Mutations in a minibinder against a bacterial CoA transferase

The target was a bacterial succinyl-CoA--3-ketoacid-CoA transferase.

Target sequence: MAAQQLSAEQAIAEVKDGDTIMVGGFGLVGAPLSLINALVEQSTATDLTIISNNVGEPGRGLGLLLRQGRIRKSIASFFTSNPEAVEAASSGALEFELIPQGTLAEAIRAGGAGIRGFYTPVGAGTDLAAGREQREIDGVLCVLQPPITADVALIYATWGDQLGNLRYRRTAQNFNPAMASAATLTIAEVAELCEPGGIEPESVHTPHLYVNRIVPSTLRLADVPGAGT

Starting binder sequence: MSKEKLKELSELSKEIQKQMDEGKNPEDFVNKFFDVAYELIELIKDEEDKAEAQSAVSSAQGSVEYGEMHIDTFQFILQHLEEVFA

Structure prediction before any mutation:
């Protein structure tokens, strides 16, 4: 069915306490800034589990959500670039799970594909594998990585149409396509909403089948307060 | 000036991949890669483009610090900076 067009506030109203939320972006490249801002400013949802490449920056995006104490757990490929996340983890205010970037991306893709898990040598035999099944396969120590799914995915695309088909500008693609397929509710912020037929079929990167809500972007990075405020 | 630095970044990305493929530690090339990337960032005139690039490069550097040494990280940064200066 066609994606429902909503404002960021209307879309974010569907996020509930305790939800697991995937948030697209590599740093701020391809991040759904209007949706993140709506989550920060126009929602009270708390006890959230956030799946993202990183836990934002101090005073911006996910960093503001963290500062509000609304993130219970982060699953990310790193978090030390945000000193507030380091302090929150140290104090016990934030539970975190560190997953190497390539493994995180593949776990999300596996979640979207219905794959129940995979073995990888990445992180095997290190603290990153603690508490996970490990076994030797063909002479190589591997760790079992379960798939990763979410209740909600907040993603960003450069172009979207009224059905919910998405096209990404190259580097803005990053985690967004995999996350689109791995959540029960996928909300896509788009920089430009095209007329019907405005995205050539061969240029569709994420088919509308995966997209439940489409939200026009209303924020630019320059309009977001700087880090460390 | 940016064309020359982008070429250097591309060559560093290739050397990093080569050393990883050979099972070697590419640390010296990785350090140089990020140095050149930050030099390129200083050449960006548009403040929004600059902030976005800084976020991407610092995120990539953080991933490397926690044991994520995947060539896609360096290729992402190169591709992004090429897009900024195109």
């Amino acid at each position: 069915m066609a994606a429902q067009q909503l404002s960021a506030e209307q879309a974010i109203a569907e996020v509930k306490d305790g939800d697991t939320i995937m948030v697209g972006g590599f740093g701020l490249v391809g991040a759904p800034l209007s949706l993140i801002n709506a989550l920060v400013e126009q929602s009270t949802a708390t006890d959230l589990t956030i799946i993202s490449n990183n836990v934002g920056e101090p005073g911006r995006g996910l960093g503001l959500l963290l500062r509000q104490g609304r993130i219970r757990k982060s699953i990310a490929s790193f978090f030390t670039s945000n000193p507030e996340a380091v302090e929150a983890a140290s104090s016990g205010a934030l539970e975190f799970e560190l997953i190497p970037q390539g493994t995180l991306a593949e776990a999300i893709r596996a979640g979207g594909a219905g794959i129940r898990g995979f073995y990888t040598p990445v992180g095997a035999g290190t603290d990153l594998a603690a508490g996970r099944e490990q076994r030797e396969i063909d002479g190589v120590l591997c760790v079992l990585q379960p798939p990763i799914t979410a209740d909600v995915a907040l993603i960003y695309a450069t172009w979207g149409d009224q059905l919910g088909n998405l096209r990404y500008r190259r580097t803005a693609q990053n985690f967004n396509p995999a996350m689109a397929s791995a959540a029960t509710l996928t909300i896509a912020e788009v920089a430009e909403l095209c007329e019907p037929g405005g995205i050539e079929p061969e240029s569709v990167h994420t088919p509308h089948l995966y997209v439940n809500r489409i939200v026009p972007s209303t924020l630019r990075l320059a309009d977001v307060p700087g880090a460390g405020t | 000036m940016s064309k020359e630095k982008l070429k250097e970044l591309s060559e560093l990305s290739k050397e990093i991949q080569k050393q990883m493929d050979e099972g070697k530690n590419p640390e010296d090339f990785v350090n140089k890669f990020f140095d050149v990337a930050y030099e390129l960032i200083e050449l960006i005139k548009d403040e929004e483009d600059k902030a976005e690039a800084q976020s991407a490069v610092s995120s990539a550097q953080g991933s490397v610090e926690y044991g994520e040494m995947h060539i896609d990280t360096f290729q992402f940064i190169l591709q992004h900076l090429e897009e900024v200066f195109a």

All structures and mutation effects were inferred from computer predictions, and none was measured.

When S58N and D72E were modeled together, the complex was stabilized. Neither position had held a steady contact. In helix 4, the longer E72 reached target Q101, while N58 in helix 3 only grazed target T229. The pose shifted, giving binder D49 salt bridges to target R169 and R170 at the cost of some packing elsewhere. The gain may have come from this repositioning. The design became the baseline.

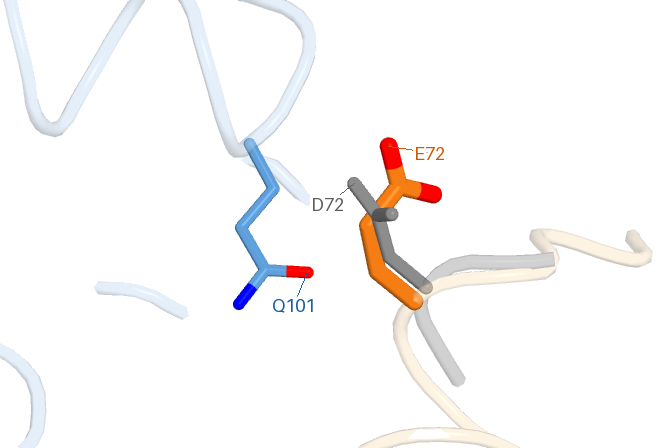
D72E beside target Q101, with the old binder laid onto the new pose (old side chain gray, new orange, target residues blue). Dashes in these pictures mark polar contacts in a single prediction; only those that persist from model to model count as bonds in the text.

By the model's reckoning, the Q54S, S55K, E68N variant was a much weaker binder than the baseline. It could not be placed reliably on the target. Binder S55 had hydrogen-bonded to target E57 and loop residue E68 to target T80, while Q54 had little contact. Lysine may have been too long for the serine's site, and asparagine too short to replace E68.

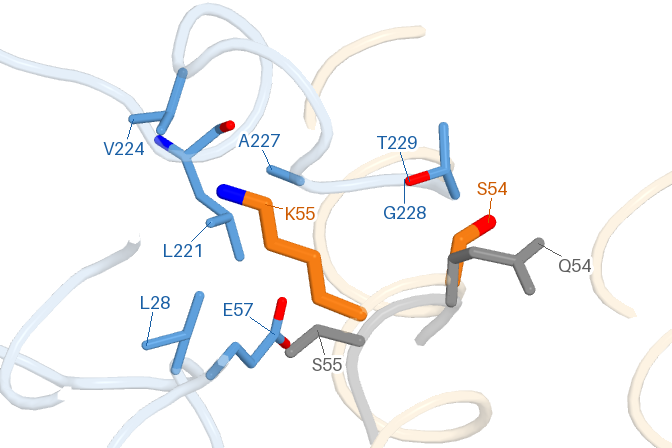
S55K and Q54S laid onto the earlier pose, near target L28, E57 and G228.

In this binder, S59M with Y66F was predicted to boost binding greatly. In helix 3, S59 had only brushed the target, whereas M59 packed against target F26, G27, N54, F78 and S81. F66 kept the tyrosine's contacts with target T80, P83 and V86. A flexible, nonpolar methionine filling space beside aromatic rings seemed the likelier cause, though it was not tested alone. Binder N58 also gained a hydrogen bond to target E57. Both mutations joined the baseline.

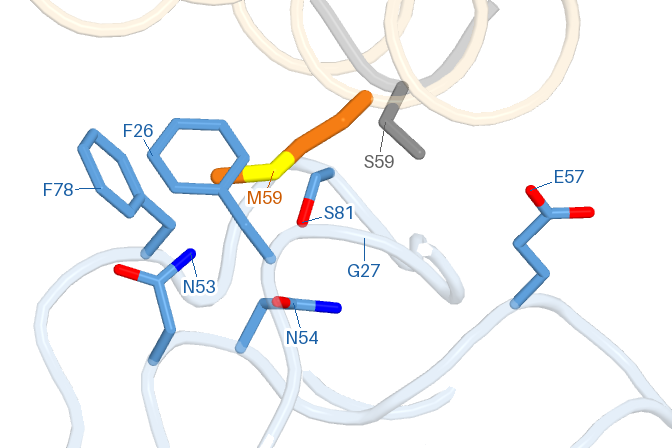
S59M among target F26, G27, N54, F78 and S81.

Modeling S55A, E68H and F76L strongly destabilized the complex. Without a hydroxyl, A55 lay against target L28 but lost the hydrogen bonds to its backbone and to target E57. H68 still touched target T80 but no longer bonded to it. In helix 4, L76 kept target F26 and V29 but fell short of T171. Any of these losses could have contributed.

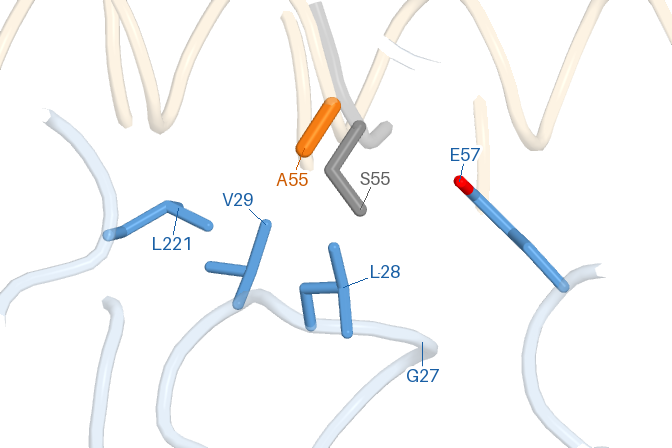
S55A near target L28 and E57.

The model rated the A51F, E72F, E83K design far below the baseline and found no dependable pose. Binder A51 had fitted against target L221 and A222, where a ring might have been crowded, and E72 had rested on target Q101. E83 had met target R170 and hydrogen-bonded to the T171 backbone, so lysine plausibly brought an unwelcome positive charge near the arginine.

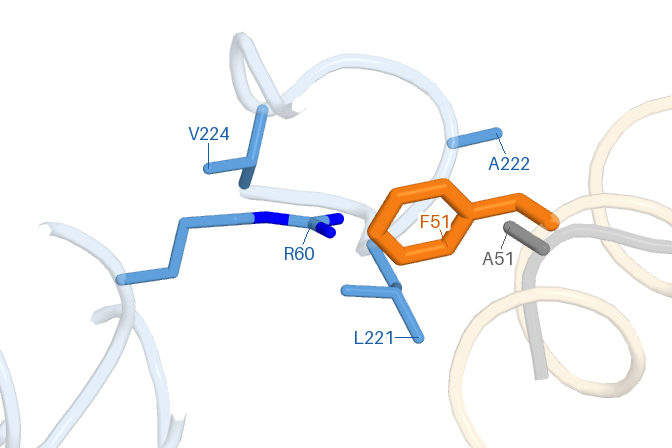
A51F laid onto the earlier pose, near target L221 and A222.

The pair E47P and A86Q left predicted binding essentially unaltered. Binder position 47 only skimmed target A222 as either residue, and the terminal position 86 made no lasting contact. Both seemed too peripheral to matter, and the baseline stayed.

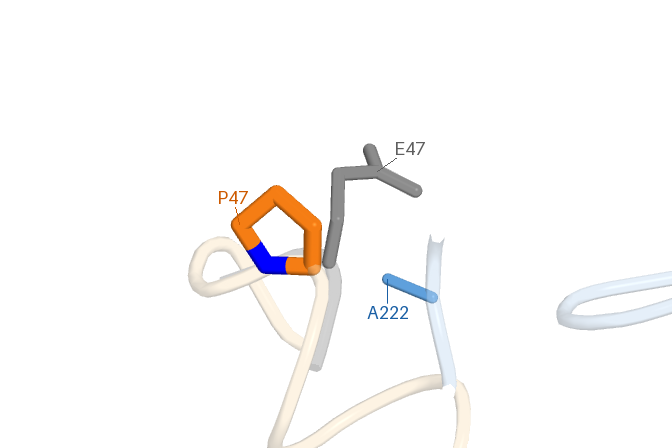
E47P beside target A222.

When E48Q and T73M were modeled, the complex was about as stable as before. In helix 3, Q48 gave up the glutamate's packing on target R220 and L221 but kept hydrogen bonds to the backbone of L221 and A222, which suggested that the charge was dispensable. In helix 4, M73 lay on target F78 as threonine had. Neither was kept.

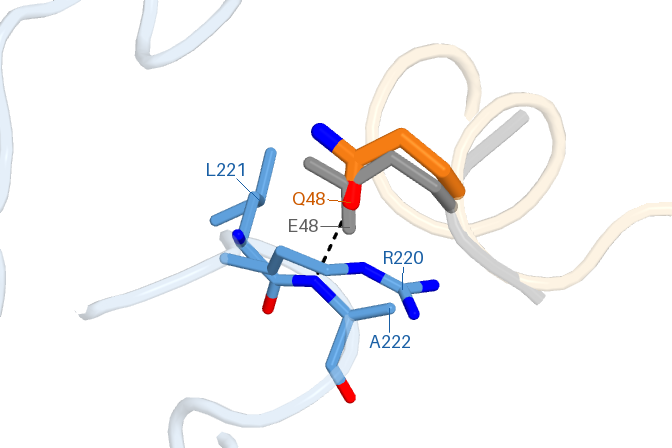
E48Q beside target R220, L221 and A222.

By the model's estimate, E48Q with L81I bound about as well as the baseline. Q48 again preserved the backbone hydrogen bonds, and binder position 81 had no steady target contact before or after. Binder F66 lost touch with target P83 at no evident cost. The baseline was unchanged.

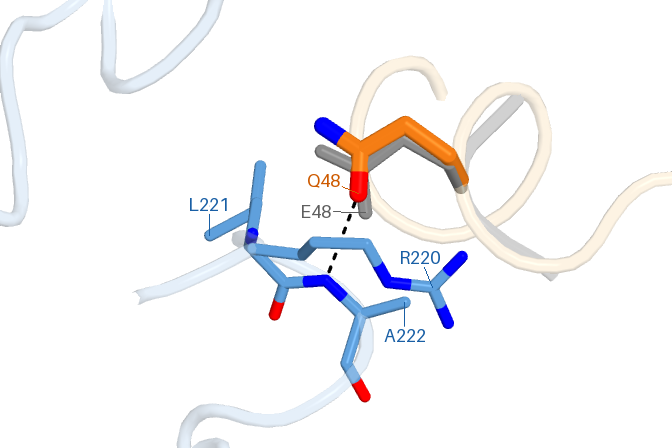
E48Q with target R220, L221 and A222.

Together, D49E and F76Y were predicted to reduce binding sharply. E49 kept the negative charge but lost the salt bridges to target R169 and R170, so side-chain geometry appeared to matter. Y76 gained a hydrogen bond to the target T171 backbone but left V29, its hydroxyl perhaps pulling the ring from its nonpolar seat.

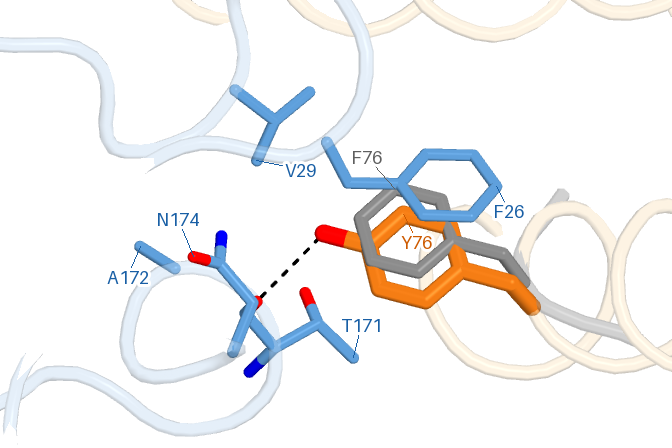
F76Y among target F26, V29 and T171.

With E52M and E72H modeled, the complex was greatly destabilized, and no reliable arrangement emerged. Binder E52 had lain against target V29 and L221, and E72 against Q101. Methionine might have been expected to suit those nonpolar neighbors, so the old contacts did not readily explain the result, although both mutations removed a negative charge.

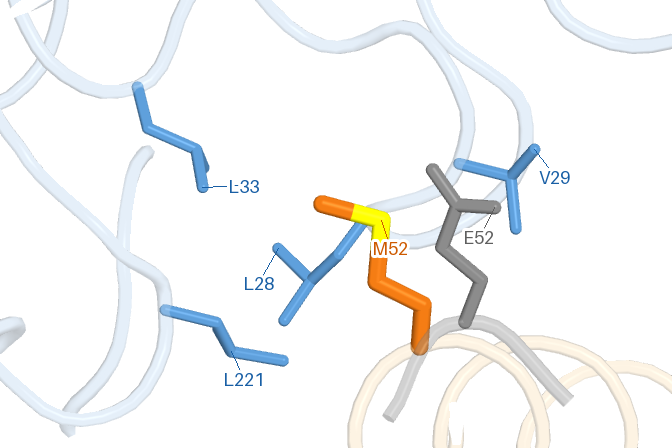
E52M near target L28, V29 and L221.

The Q79M, E83L, V84F variant was computed to be a far weaker binder, with its placement uncertain. Along helix 4, Q79 had touched target T171, E83 had hydrogen-bonded at R170 and T171, and V84 had just reached R170. Nonpolar side chains probably matched this polar patch poorly, and leucine could not supply the glutamate's side-chain hydrogen bond.

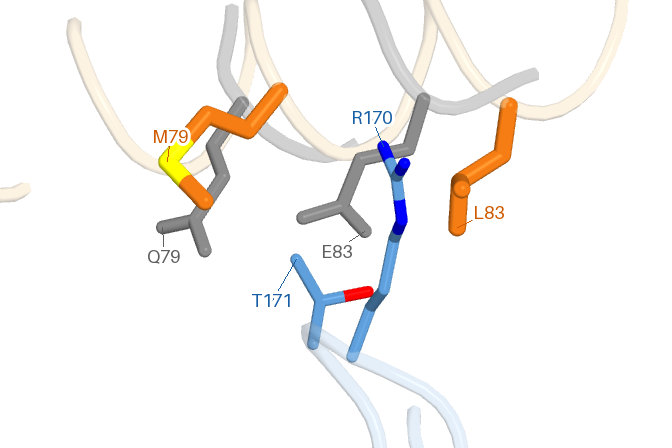
E83L and Q79M beside target R170 and T171.

In this binder, E48L with E72S markedly reduced predicted binding. L48 touched target L221 but lost the backbone hydrogen bonds that glutamate and glutamine had both made. S72 hydrogen-bonded to target Q101 instead of packing on it. The pose shifted, and binder D49 lost its salt bridges, which may have outweighed the new contacts.

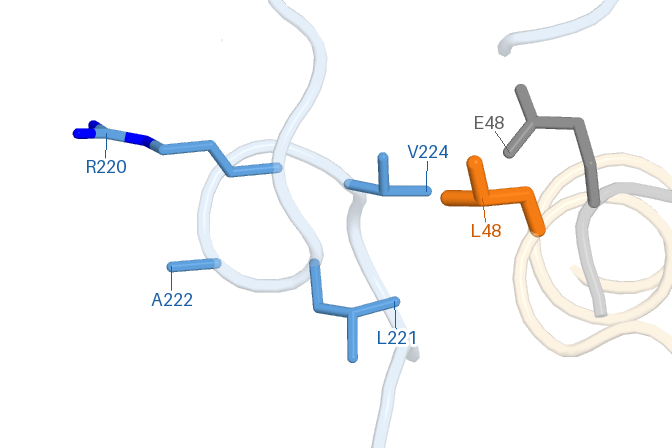
E48L near target R220, L221 and A222.

When E52S, T73N and F76G were modeled, the complex was severely destabilized and had no trustworthy pose. Glycine removed the ring that had covered target F26, V29 and T171, and it also tends to loosen helices. Serine shortened the side chain that had met target V29 and L221, and asparagine replaced the threonine on target F78. Lost nonpolar packing was a plausible cause.

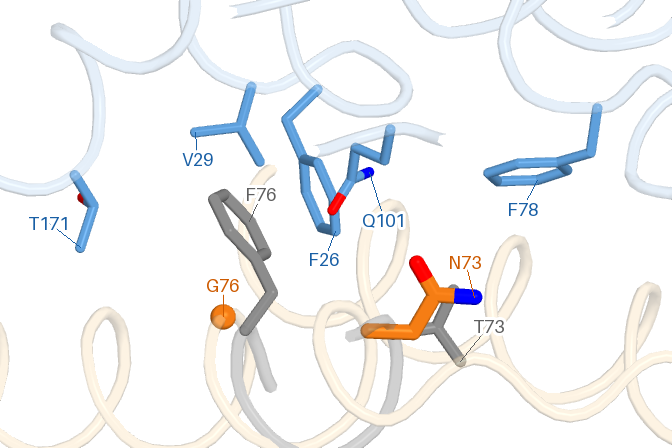
F76G and T73N near target F26, V29, F78 and T171.

By the model's reckoning, the K3E, E48Q, T73Q variant was a stronger binder than the baseline. Position 3, in helix 1, stayed clear of the target. Q48 kept its backbone hydrogen bonds, Q73 rested on target F78, and binder E72 now reached that ring too. Since designs with E48Q had been neutral earlier, the other mutations or the combination may have been responsible, but the contacts did not settle it. This became the baseline.

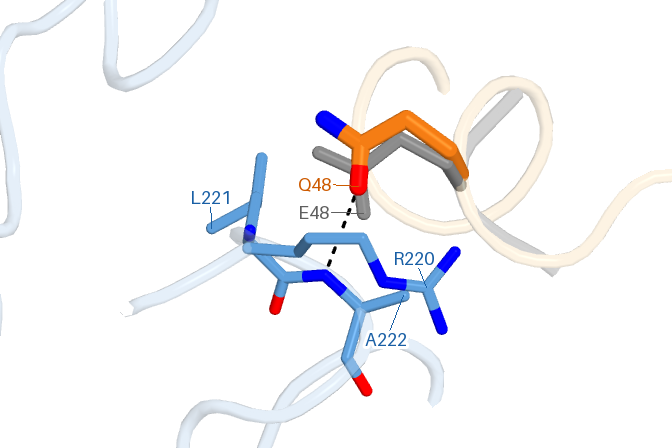
E48Q next to target R220, L221 and A222.

Combining Q48W, S63T and E83H was predicted to weaken binding greatly, and the model could not settle on a pose. Each replaced a hydrogen-bonding residue: Q48 had bonded to the target backbone at L221 and A222, S63 to target T80, and E83 to the target T171 backbone. Bulkier or branched side chains may have failed to reproduce that geometry.

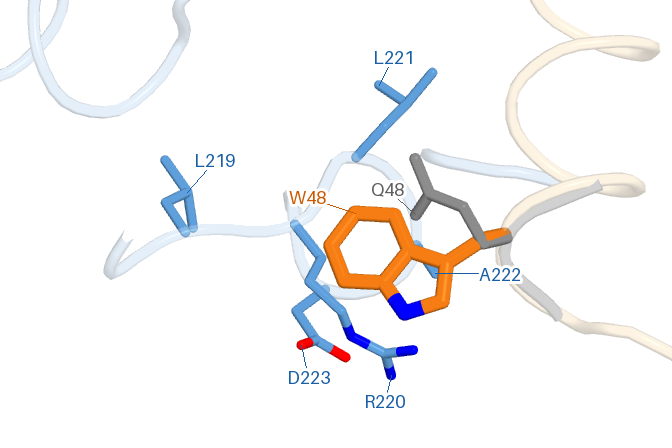
Q48W laid onto the earlier pose, near target R220, L221 and A222.

Modeling Q73V and V84W destabilized the complex considerably. V73 still lay on target F78, and W84 only grazed target R169 and R170, so local contacts explained little. Elsewhere, the binder's D49 lost target R170, its E52 lost V29 and its N58 lost E57, suggesting a wider disturbance. The baseline stayed.

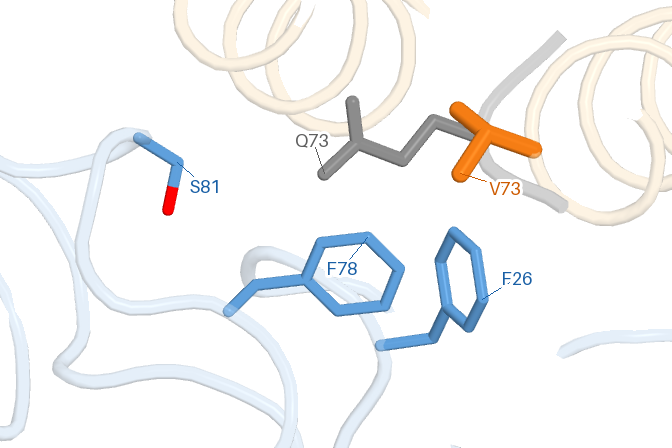
Q73V near target F26, F78 and S81.

The best design carried K3E, E48Q, S58N, S59M, Y66F, D72E and T73Q. It was predicted to bind far better than the starting binder, with a confidently modeled interface.

Final binder sequence: MSEEKLKELSELSKEIQKQMDEGKNPEDFVNKFFDVAYELIELIKDEQDKAEAQSAVNMAQGSVEFGEMHIEQFQFILQHLEEVFA

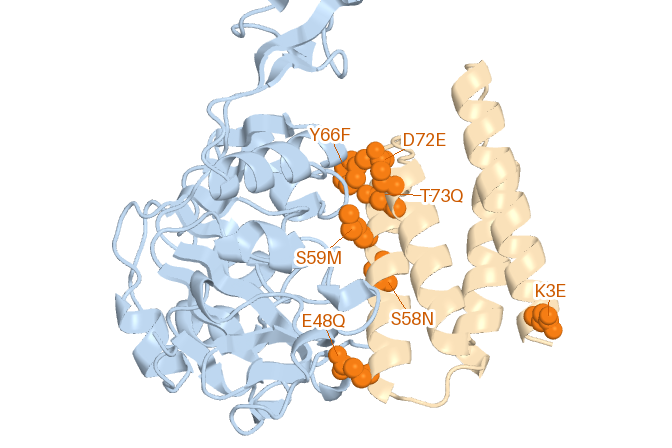
The final complex, with the target pale blue, the binder pale orange and the changed side chains as orange spheres.

For this target, the predictions favored nonpolar packing from helices 3 and 4: methionine at binder position 59 against target F26 and F78, phenylalanine at 76 against F26, V29 and T171, and an aromatic ring at 66 against T80, P83 and V86. Small A51 and long E52 lay against target L221, while E72 and Q73 met target F78.

Around that packing, they favored polar side chains of the right length. These were glutamine or glutamate at binder position 48 for the target L221 and A222 backbone, aspartate at 49 for R169 and R170, S55 and N58 for E57, S63 and E68 for T80, and glutamate at 83 for R170 and T171.

The predictions disfavored designs that removed these hydrogen bonds, replaced binder E52, E72, F76 or E83, or put large rings at 48, 51 or 84. Because mutations were always tried in groups, each single-position preference remained an inference.